# Recognizing a Helix, a Strand and Two Loops on Immunity Protein 35

The surface covered here is a mostly nonpolar patch built from three elements: one face of a helix near the end of the target chain, a short stretch of strand, and two loops rich in proline. The target is immunity protein 35 of a polymorphic toxin system, from Micromonospora. Immunity proteins of this kind protect a bacterium from its own toxins.

Target sequence: MDVTQARDTATRLLAAFPPGVPDAVLTGGAEDQGWCWVLQWTTRRAMASGSPDDAPPPGIGPVAVDKATGEAFYLSSVPLPVALDMARAARGR

The binder is a 64-residue helical miniprotein that meets this patch with its first and fourth helices.

Starting binder sequence: SHEELVEFFLESQPLVIEFVKENGGDRDLKKIRKYVRKKMDKEFFDKFSFEDQLAVLTFILANL

Modelled complex:
Amino acid sequence: MDVTQARDTATRLLAAFPPGVPDAVLTGGAEDQGWCWVLQWTTRRAMASGSPDDAPPPGIGPVAVDKATGEAFYLSSVPLPVALDMARAARGR
Amino acid sequence: SHEELVEFFLESQPLVIEFVKENGGDRDLKKIRKYVRKKMDKEFFDKFSFEDQLAVLTFILANL
């Protein structure tokens, strides 16, 4: 799966799943982590206000897209190396 | 530490699944944290910050 497909899939995840997180948007390019793409995101409201009350929900970090399956999912907000190891463990990678 | 947080995740995951399953799909994070702490070694659980505890448990719930 290429980066364009990864961005499309992540966009669909952001539109579909974060209850109470309207206006979620990707904020940069996809970062290649070998087995997955990592995509940062925030809310348009947070971008406009700078307020922590408008930030993404606590505990939810970047979007990852599995290159092999094409599945998008949320990483934990722990530091990225830990979040990636948790995701690999959860997915049997 | 990195390795300890991964271990905390691995030990927490089945407990969160168990709680949600046994409690009619209840996903209340405060209740789940209390349950996991009760079932896990409390000294190990308490070494992680509240923020890290919630970040791990939220990840498990988001990916059930």

On the target, the helix contributes Val82, Ala83, Met86, Ala87, Ala90 and Arg91, and the strand contributes Tyr74, Leu75 and Ser76. Pro58, Gly59 and Ile60 form one loop, and Ser77, Val78 and Pro79 the other.

In the starting binder, helix 1 placed His2 against the target's Pro81 and Val82, with a hydrogen bond to Asp85, while Leu5 met Val82 and Phe9 met Met86. On helix 4, the backbone of Ala55 hydrogen-bonded to Ser76, Val56 touched Met86, Thr58 lay on Gly59, and Phe59 covered Leu75, Ser76, Met86 and Ala87.

Nothing here was tested in the laboratory: the structures were computed, and each effect was judged from a model's own estimate of the interface.

## 1. Leu54Ile/Thr58Val

This round changed two helix 4 positions facing the Pro58–Ile60 loop, and the pair is predicted to strengthen binding. Leu54 had no steady partner on the target, whereas Ile54 settled against Pro58. Thr58 had rested on Gly59; Val58 made only light contact with Pro58, Gly59 and Ile60. Leu5 also reached Val78. Exchanging threonine's hydroxyl for a methyl probably suits this nonpolar loop, though the two effects cannot be separated. Both replacements were carried forward.

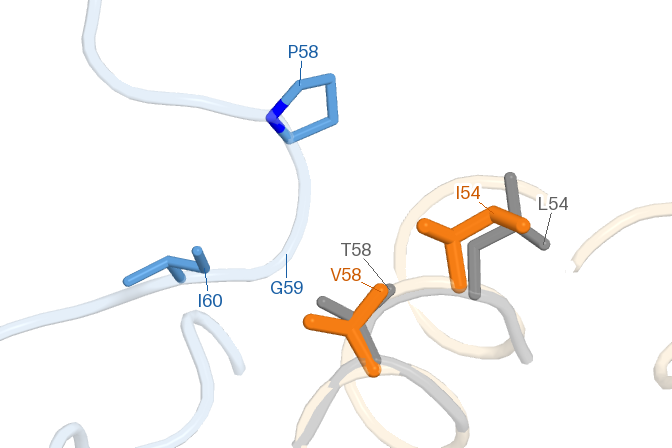
Leu54Ile/Thr58Val near target residues Pro58, Gly59 and Ile60, with the old side chains in gray, the new ones in orange and the target in blue. Only one of the repeated predictions is pictured each time, with dashes for its possible hydrogen bonds; the text goes by what most predictions agree on, which may be fewer bonds.

## 2. Gln13Lys/Ala62Leu

One replacement fell on helix 1 and one near the end of helix 4; together they outperform the current lead in silico. Gln13 had no steady contact, and Lys13 only brushed the target's Ala90. Ala62 had also been idle, but Leu62 packed against Ile60 and Tyr74, and neighboring Phe59 gained Tyr74 as well. Ile54 lost its hold on Pro58. The likeliest reason for the gain is the larger nonpolar side chain at 62, which reaches a surface alanine could not. Both changes joined the lead.

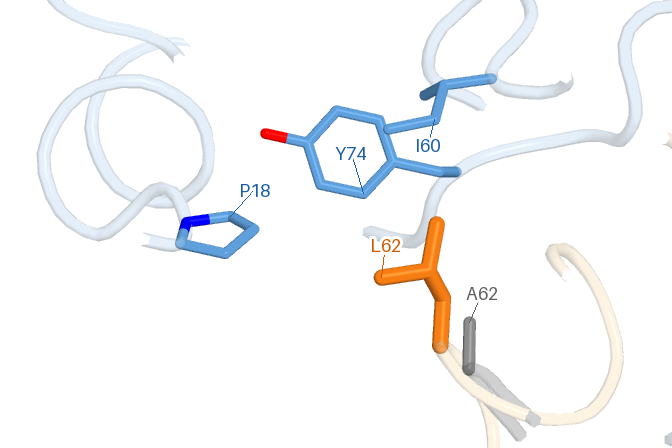
Ala62Leu beside target residues Pro18, Ile60 and Tyr74.

## 3. Gln53Asp/Phe59Leu

Both replacements were on helix 4, and the pair is predicted to weaken binding severely. Gln53 had touched nothing steadily. Phe59 was the broadest contact in the lead, spanning Tyr74, Leu75, Ser76, Met86 and Ala87. The variant could not be placed reliably on the target, so its new contacts cannot be read. Leucine is smaller than phenylalanine and lacks its ring, which may have left part of that area uncovered, but the added negative charge at 53 is an equally open explanation. The lead was unchanged.

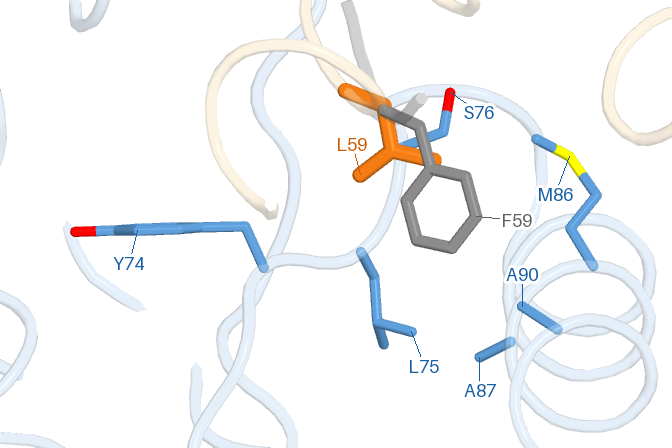
Phe59Leu near target residues Tyr74, Leu75, Ser76, Met86, Ala87 and Ala90.

## 4. Leu5Asn/Leu10Ile/Val58Leu

With two replacements on helix 1 and one on helix 4, this variant is predicted to bind far worse. Leu5 had packed on Val78 and Val82; Asn5 kept only Val82. Leu10 had grazed Ala89, and Ile10 lost even that. Leu58, by contrast, held Gly59 and added Ile60. More contact at 58 therefore did not rescue the design. A polar asparagine facing two valines is a plausible cost, though the three effects remain entangled. None of the changes was kept.

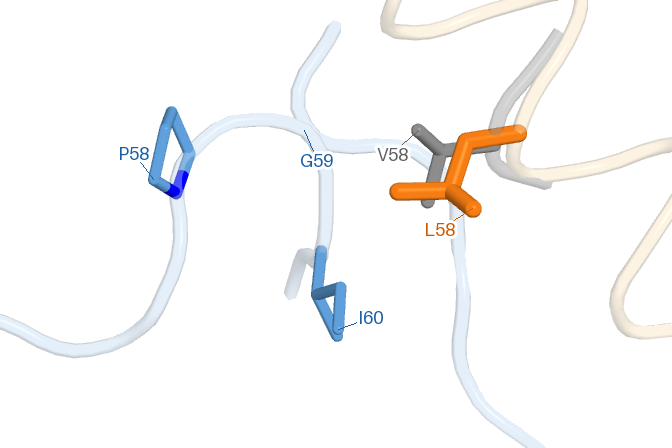
Val58Leu against target residues Pro58, Gly59 and Ile60.

## 5. Glu3Lys/Phe59Leu

Phe59Leu returned, now beside a charge reversal on helix 1, and the result is a large predicted loss. Glu3 had no steady contact, while Phe59 still spanned the strand and the target helix from Tyr74 to Ala87. Again the model gave no dependable placement. The shared replacement makes the smaller side chain at 59 a reasonable suspect in this setting, but neither round tested it alone. The current lead stood.

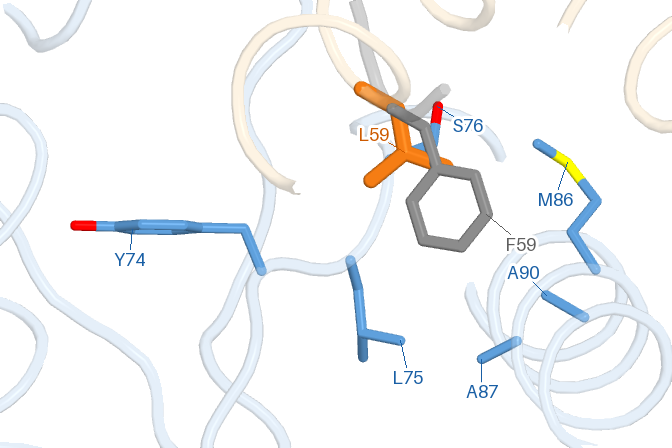
Phe59Leu, here paired with Glu3Lys, near target residues Tyr74, Leu75, Ser76, Met86, Ala87 and Ala90.

## 6. Val56Ile/Phe59Ala/Leu62Glu

Three helix 4 positions changed at once, and the combination is predicted to be strongly deleterious. In the lead, Val56 packed on Met86, Phe59 covered the strand and helix, and Leu62 sat on Ile60 and Tyr74. The variant had no trustworthy pose. Alanine removes most of the bulk at 59 and glutamate puts a charge where a nonpolar side chain had been, so lost hydrophobic cover is the probable cause. The lead stayed as it was.

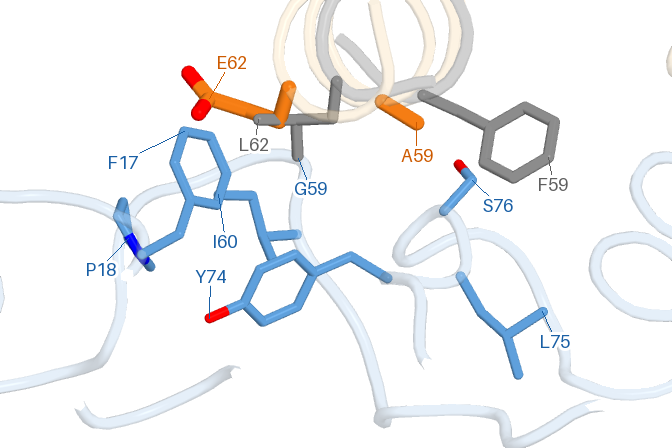
Phe59Ala and Leu62Glu near target residues Phe17, Pro18, Gly59, Ile60, Tyr74, Leu75 and Ser76.

## 7. Phe9Ile/Leu10Glu/Phe59Leu

Phe59Leu appeared once more, this time with two helix 1 replacements, and the trio is predicted to bind better than the current lead. The binder shifted on the target. Phe9 had packed on Met86 and Ala90, while Ile9 only skimmed Val82 and Met86; Glu10 gave up Leu10's faint touch on Ala89. Leu59 exchanged Phe59's wide footprint for Ser76, Val78 and Met86. His2 lost all its contacts, but Leu5 gained Pro79, Ile54 regained Pro58, and Val58 gained Ser76. Trading two aromatic rings for smaller side chains may have allowed this closer fit to the loops, though no single replacement can claim the gain. All three were carried forward.

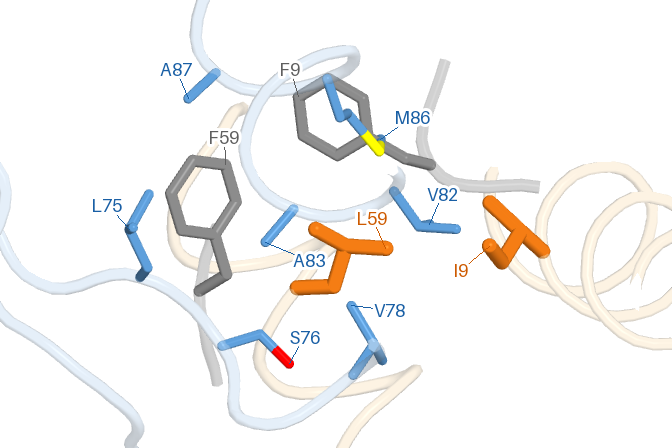
Phe9Ile and Phe59Leu near target residues Leu75, Ser76, Val78, Val82, Ala83, Met86 and Ala87.

## 8. Ile9Asn/Val56Ala

These replacements, one on each contacting helix, are predicted to weaken binding greatly. Both positions made only slight contact in the new lead: Ile9 with Val82 and Met86, Val56 with Val78. No reliable pose emerged. Such light contacts hardly explain so large a loss; the polarity of asparagine beside nonpolar residues may contribute. The lead was retained.

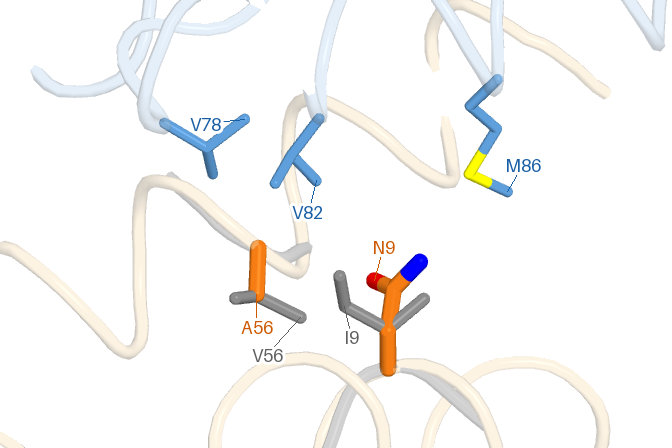
Ile9Asn and Val56Ala, laid onto the earlier design's pose, near target residues Val78, Val82 and Met86.

## 9. Leu59Val/Ile60Val

Two neighbors on helix 4 were each shortened, and the variant underperforms badly in silico. Leu59 had packed on Ser76, Val78 and Met86, while Ile60 barely met Met86. The replacements left the binder without a settled position. Valine is nonpolar too, so reduced size, especially at 59, is the likelier problem. Neither replacement was adopted.

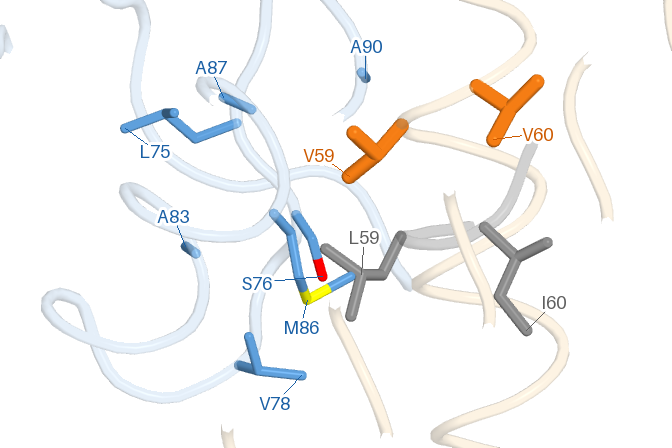
Leu59Val/Ile60Val near target residues Leu75, Ser76, Val78, Ala83, Met86, Ala87 and Ala90.

## 10. Ile54Phe/Val58Ala/Leu59Val

This helix 4 triple is predicted to be highly deleterious. Ile54 had packed on Pro58, Val58 on Gly59 and Ser76, and Leu59 on Ser76, Val78 and Met86. The variant's placement was too uncertain to interpret. It enlarged one side chain and trimmed two, so a disturbed match of sizes is a fair inference, with no way to apportion the damage. The current lead remained in place.

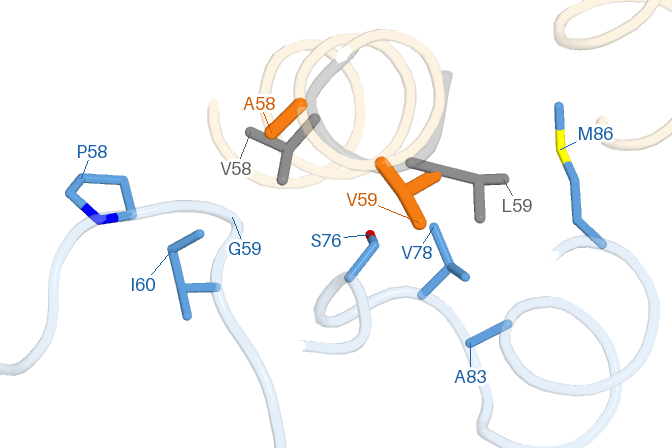
Val58Ala and Leu59Val, laid onto the earlier design's pose, near target residues Pro58, Gly59, Ile60, Ser76, Val78, Ala83 and Met86.

## 11. Ala55Val/Leu59Gln

A bulkier residue at 55 and a polar one at 59 together gave a large predicted loss. The backbone of Ala55 had hydrogen-bonded to the target's Ser76, and Leu59 had filled the space by Ser76, Val78 and Met86. Neither contact could be traced in the poorly defined variant. Glutamine's polar amide is probably ill suited to the nonpolar surroundings of Val78 and Met86. The lead did not change.

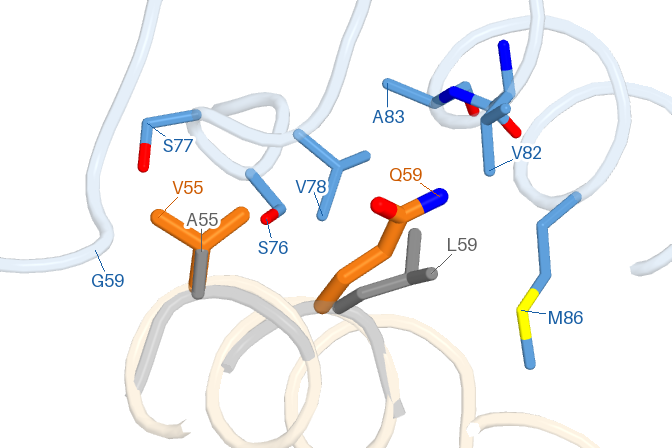
Ala55Val and Leu59Gln, laid onto the earlier design's pose, near target residues Gly59, Ser76, Ser77, Val78, Val82, Ala83 and Met86.

## 12. Lys13Glu/Leu62Val

Here a charge was reversed on helix 1 and a side chain shortened on helix 4; the pair is predicted to bind much worse. Lys13 had packed on Met86, which Glu13 scarcely reached. Leu62, which covered Tyr74, Leu75 and Ser76 in the lead, gave way to a valine whose only listed contact was a backbone hydrogen bond to Arg91. Lost nonpolar cover over the strand is the simplest explanation. Both replacements were dropped.

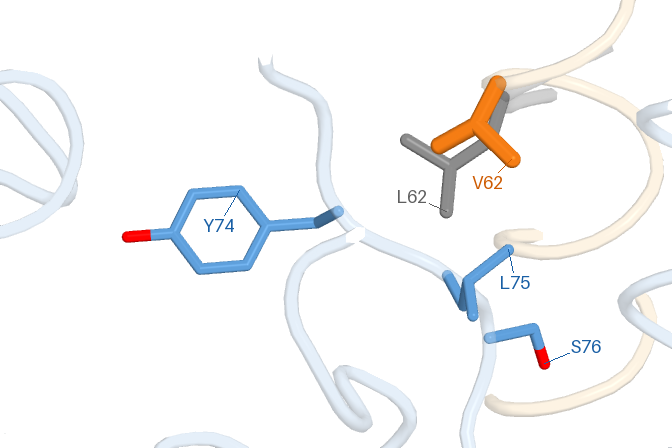
Leu62Val beside target residues Tyr74, Leu75 and Ser76.

## 13. Leu59Met/Asn63Thr

Both replacements lay on the target-facing side of helix 4, and together they are predicted to weaken binding markedly. Met59 kept Ser76, Val78 and Met86 and even added Val82. Thr63 kept Asn63's packing on Met86 and Ala90 but lost its hydrogen bond to Arg91. That lost bond may matter, yet the contacts alone do not fully account for so large a drop. The current lead was kept.

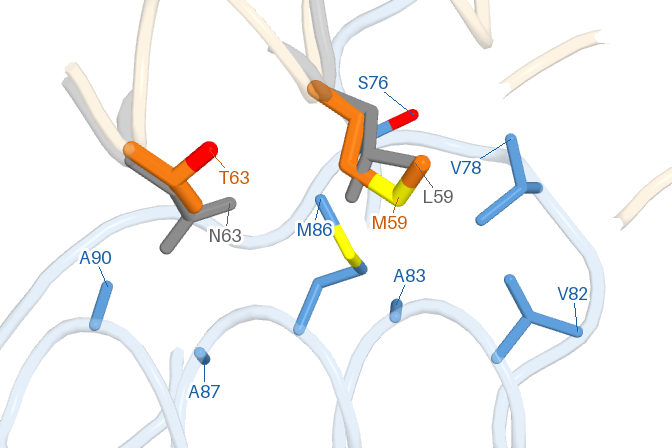
Leu59Met/Asn63Thr near target residues Ser76, Val78, Val82, Ala83, Met86, Ala87 and Ala90.

## 14. Leu59Arg/Asn63Gln

With a positive charge at 59 and a longer amide at 63, the variant is predicted to bind far worse. Leu59 had rested on Ser76, Val78 and Met86; Asn63 had packed on Met86 and Ala90 and hydrogen-bonded to Arg91. No usable pose was found. Burying arginine's charge against valine and methionine would be costly, a likely factor here. The lead carried on unaltered.

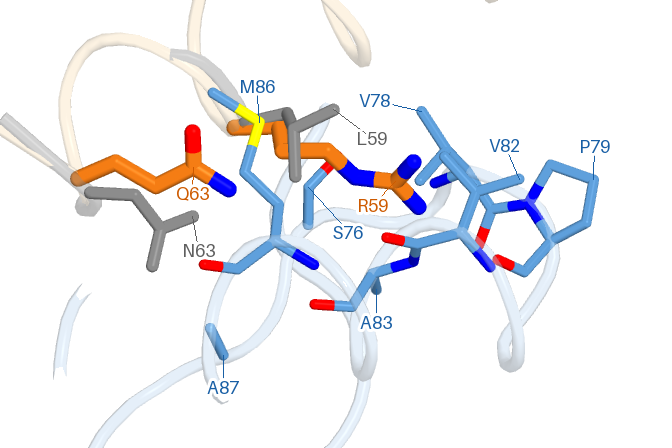
Leu59Arg/Asn63Gln, laid onto the earlier design's pose, near target residues Ser76, Val78, Pro79, Val82, Ala83, Met86 and Ala87.

## 15. Leu59Trp/Leu62Ala/Asn63Gly

One side chain grew and two shrank in this round, and the outcome is a severe predicted loss. The three originals had together covered Tyr74, Leu75, Ser76, Val78, Met86 and Ala90, with Asn63 also bonded to Arg91. The variant's position on the target was unresolved. Tryptophan is much larger than leucine and may not fit the same space, but the two truncations could be just as harmful. None of the three entered the lead.

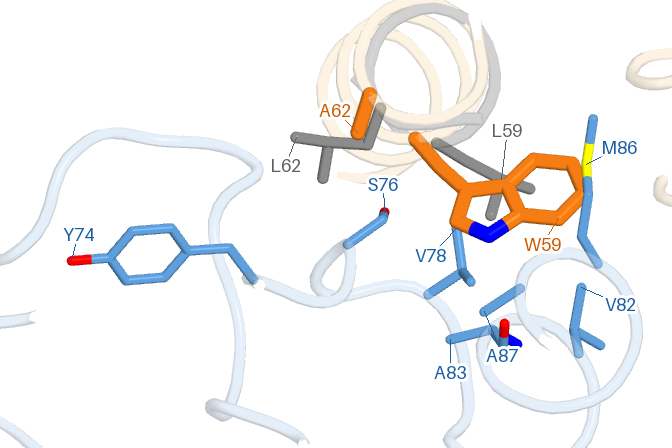
Leu59Trp and Leu62Ala, laid onto the earlier design's pose, near target residues Tyr74, Ser76, Val78, Val82, Ala83, Met86 and Ala87.

## 16. Leu5Tyr/Leu62Gly

An aromatic residue on helix 1 and a glycine on helix 4 are jointly predicted to be strongly deleterious. Leu5 had packed on Pro79 and Leu62 on Tyr74, Leu75 and Ser76. Neither new residue could be located with any assurance. Glycine has no side chain to cover the strand, which offers a sufficient if unproven reason. The previous lead held.

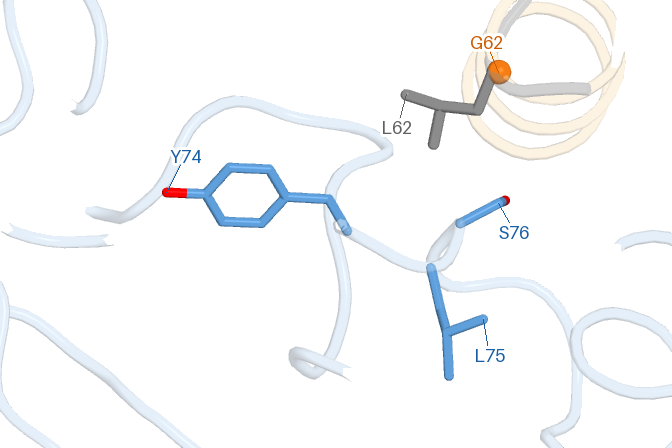
Leu62Gly, laid onto the earlier design's pose, beside target residues Tyr74, Leu75 and Ser76.

## 17. Lys13Pro/Ile60Thr

This pair, one replacement per helix, is predicted to weaken binding substantially. Both originals met the target's Met86, Lys13 by packing and Ile60 by a light touch. The model did not settle on a pose. Proline within a helix cannot supply the usual backbone hydrogen bond, so helix 1 itself may have been disturbed. The lead was left intact.

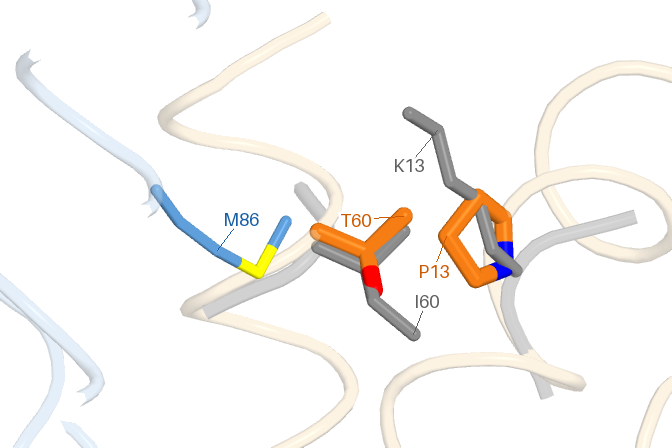
Lys13Pro/Ile60Thr near target residue Met86.

## 18. Ile9Tyr/Ala55Ser/Leu59Phe

Aromatic residues went in at 9 and 59 and a hydroxyl at 55, and the trio is predicted to bind far worse. The binder shifted again. Tyr9 packed on Met86; Ser55 kept the backbone bond to Ser76 and added a hydrogen bond to Ser77; Phe59 spread over Leu75, Ser76, Met86, Ala87 and Ala90. His2 recovered Pro81, Val82 and Asp85. In exchange, Leu5 lost Pro79, Ile54 lost Pro58, and Val58 lost Ser76. The bulky rings may favor a placement that sacrifices the loops, so added contacts did not bring a predicted gain.

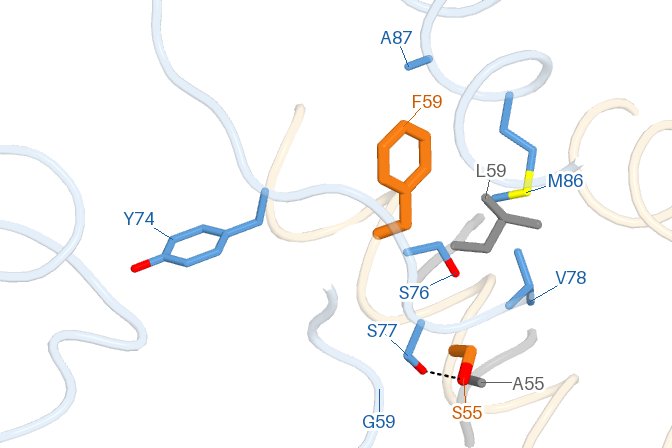
Ala55Ser and Leu59Phe near target residues Gly59, Tyr74, Ser76, Ser77, Val78, Met86 and Ala87.

## The best design and what this target wants

The best design was the lead established in round 7, predicted to bind far better than the starting binder.

Final binder sequence: SHEELVEFIEESKPLVIEFVKENGGDRDLKKIRKYVRKKMDKEFFDKFSFEDQIAVLVLILLNL

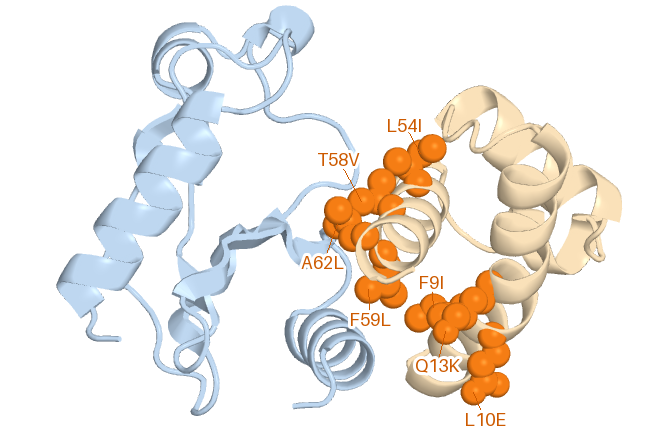
The whole final complex, with the target in pale blue, the binder in pale orange and the side chains that differ from the start as orange spheres.

The predictions favor a binder that covers the strand, the target helix and both loops together. Every round combined replacements, so these lessons describe positions in context, not isolated effects.

Helix 4 carries most of the interface. Position 59 favors leucine against Ser76, Val78 and Met86, but only in the shifted placement: Phe59Leu accompanied losses twice before it appeared in a gain. Once there, valine, methionine, phenylalanine, tryptophan, glutamine and arginine all came with large predicted losses. Position 62 also favors leucine, which covers Tyr74, Leu75 and Ser76; alanine, glycine, valine and glutamate appeared only in weaker designs. At 54 and 58, isoleucine and valine suit the Pro58–Gly59 loop, with Val58 also meeting Ser76. Ala55 is best left small, its backbone bonded to Ser76, and Asn63 is worth keeping for its packing on Met86 and Ala90 and its hydrogen bond to Arg91.

Helix 1 plays a supporting part. Leu5 should stay nonpolar to meet Pro79, and Lys13 packs usefully on Met86, where glutamate and proline both accompanied losses. Position 9 favors a modest nonpolar residue such as isoleucine in the final placement, where asparagine and tyrosine fared poorly in combination.

What to avoid, on this evidence, is charge or polarity at 59 and 62, shortened side chains over the strand, and large aromatic rings that may draw the binder away from the loops. A longer list of contacts is not a dependable guide either, since several variants that gained contacts were still predicted to bind worse.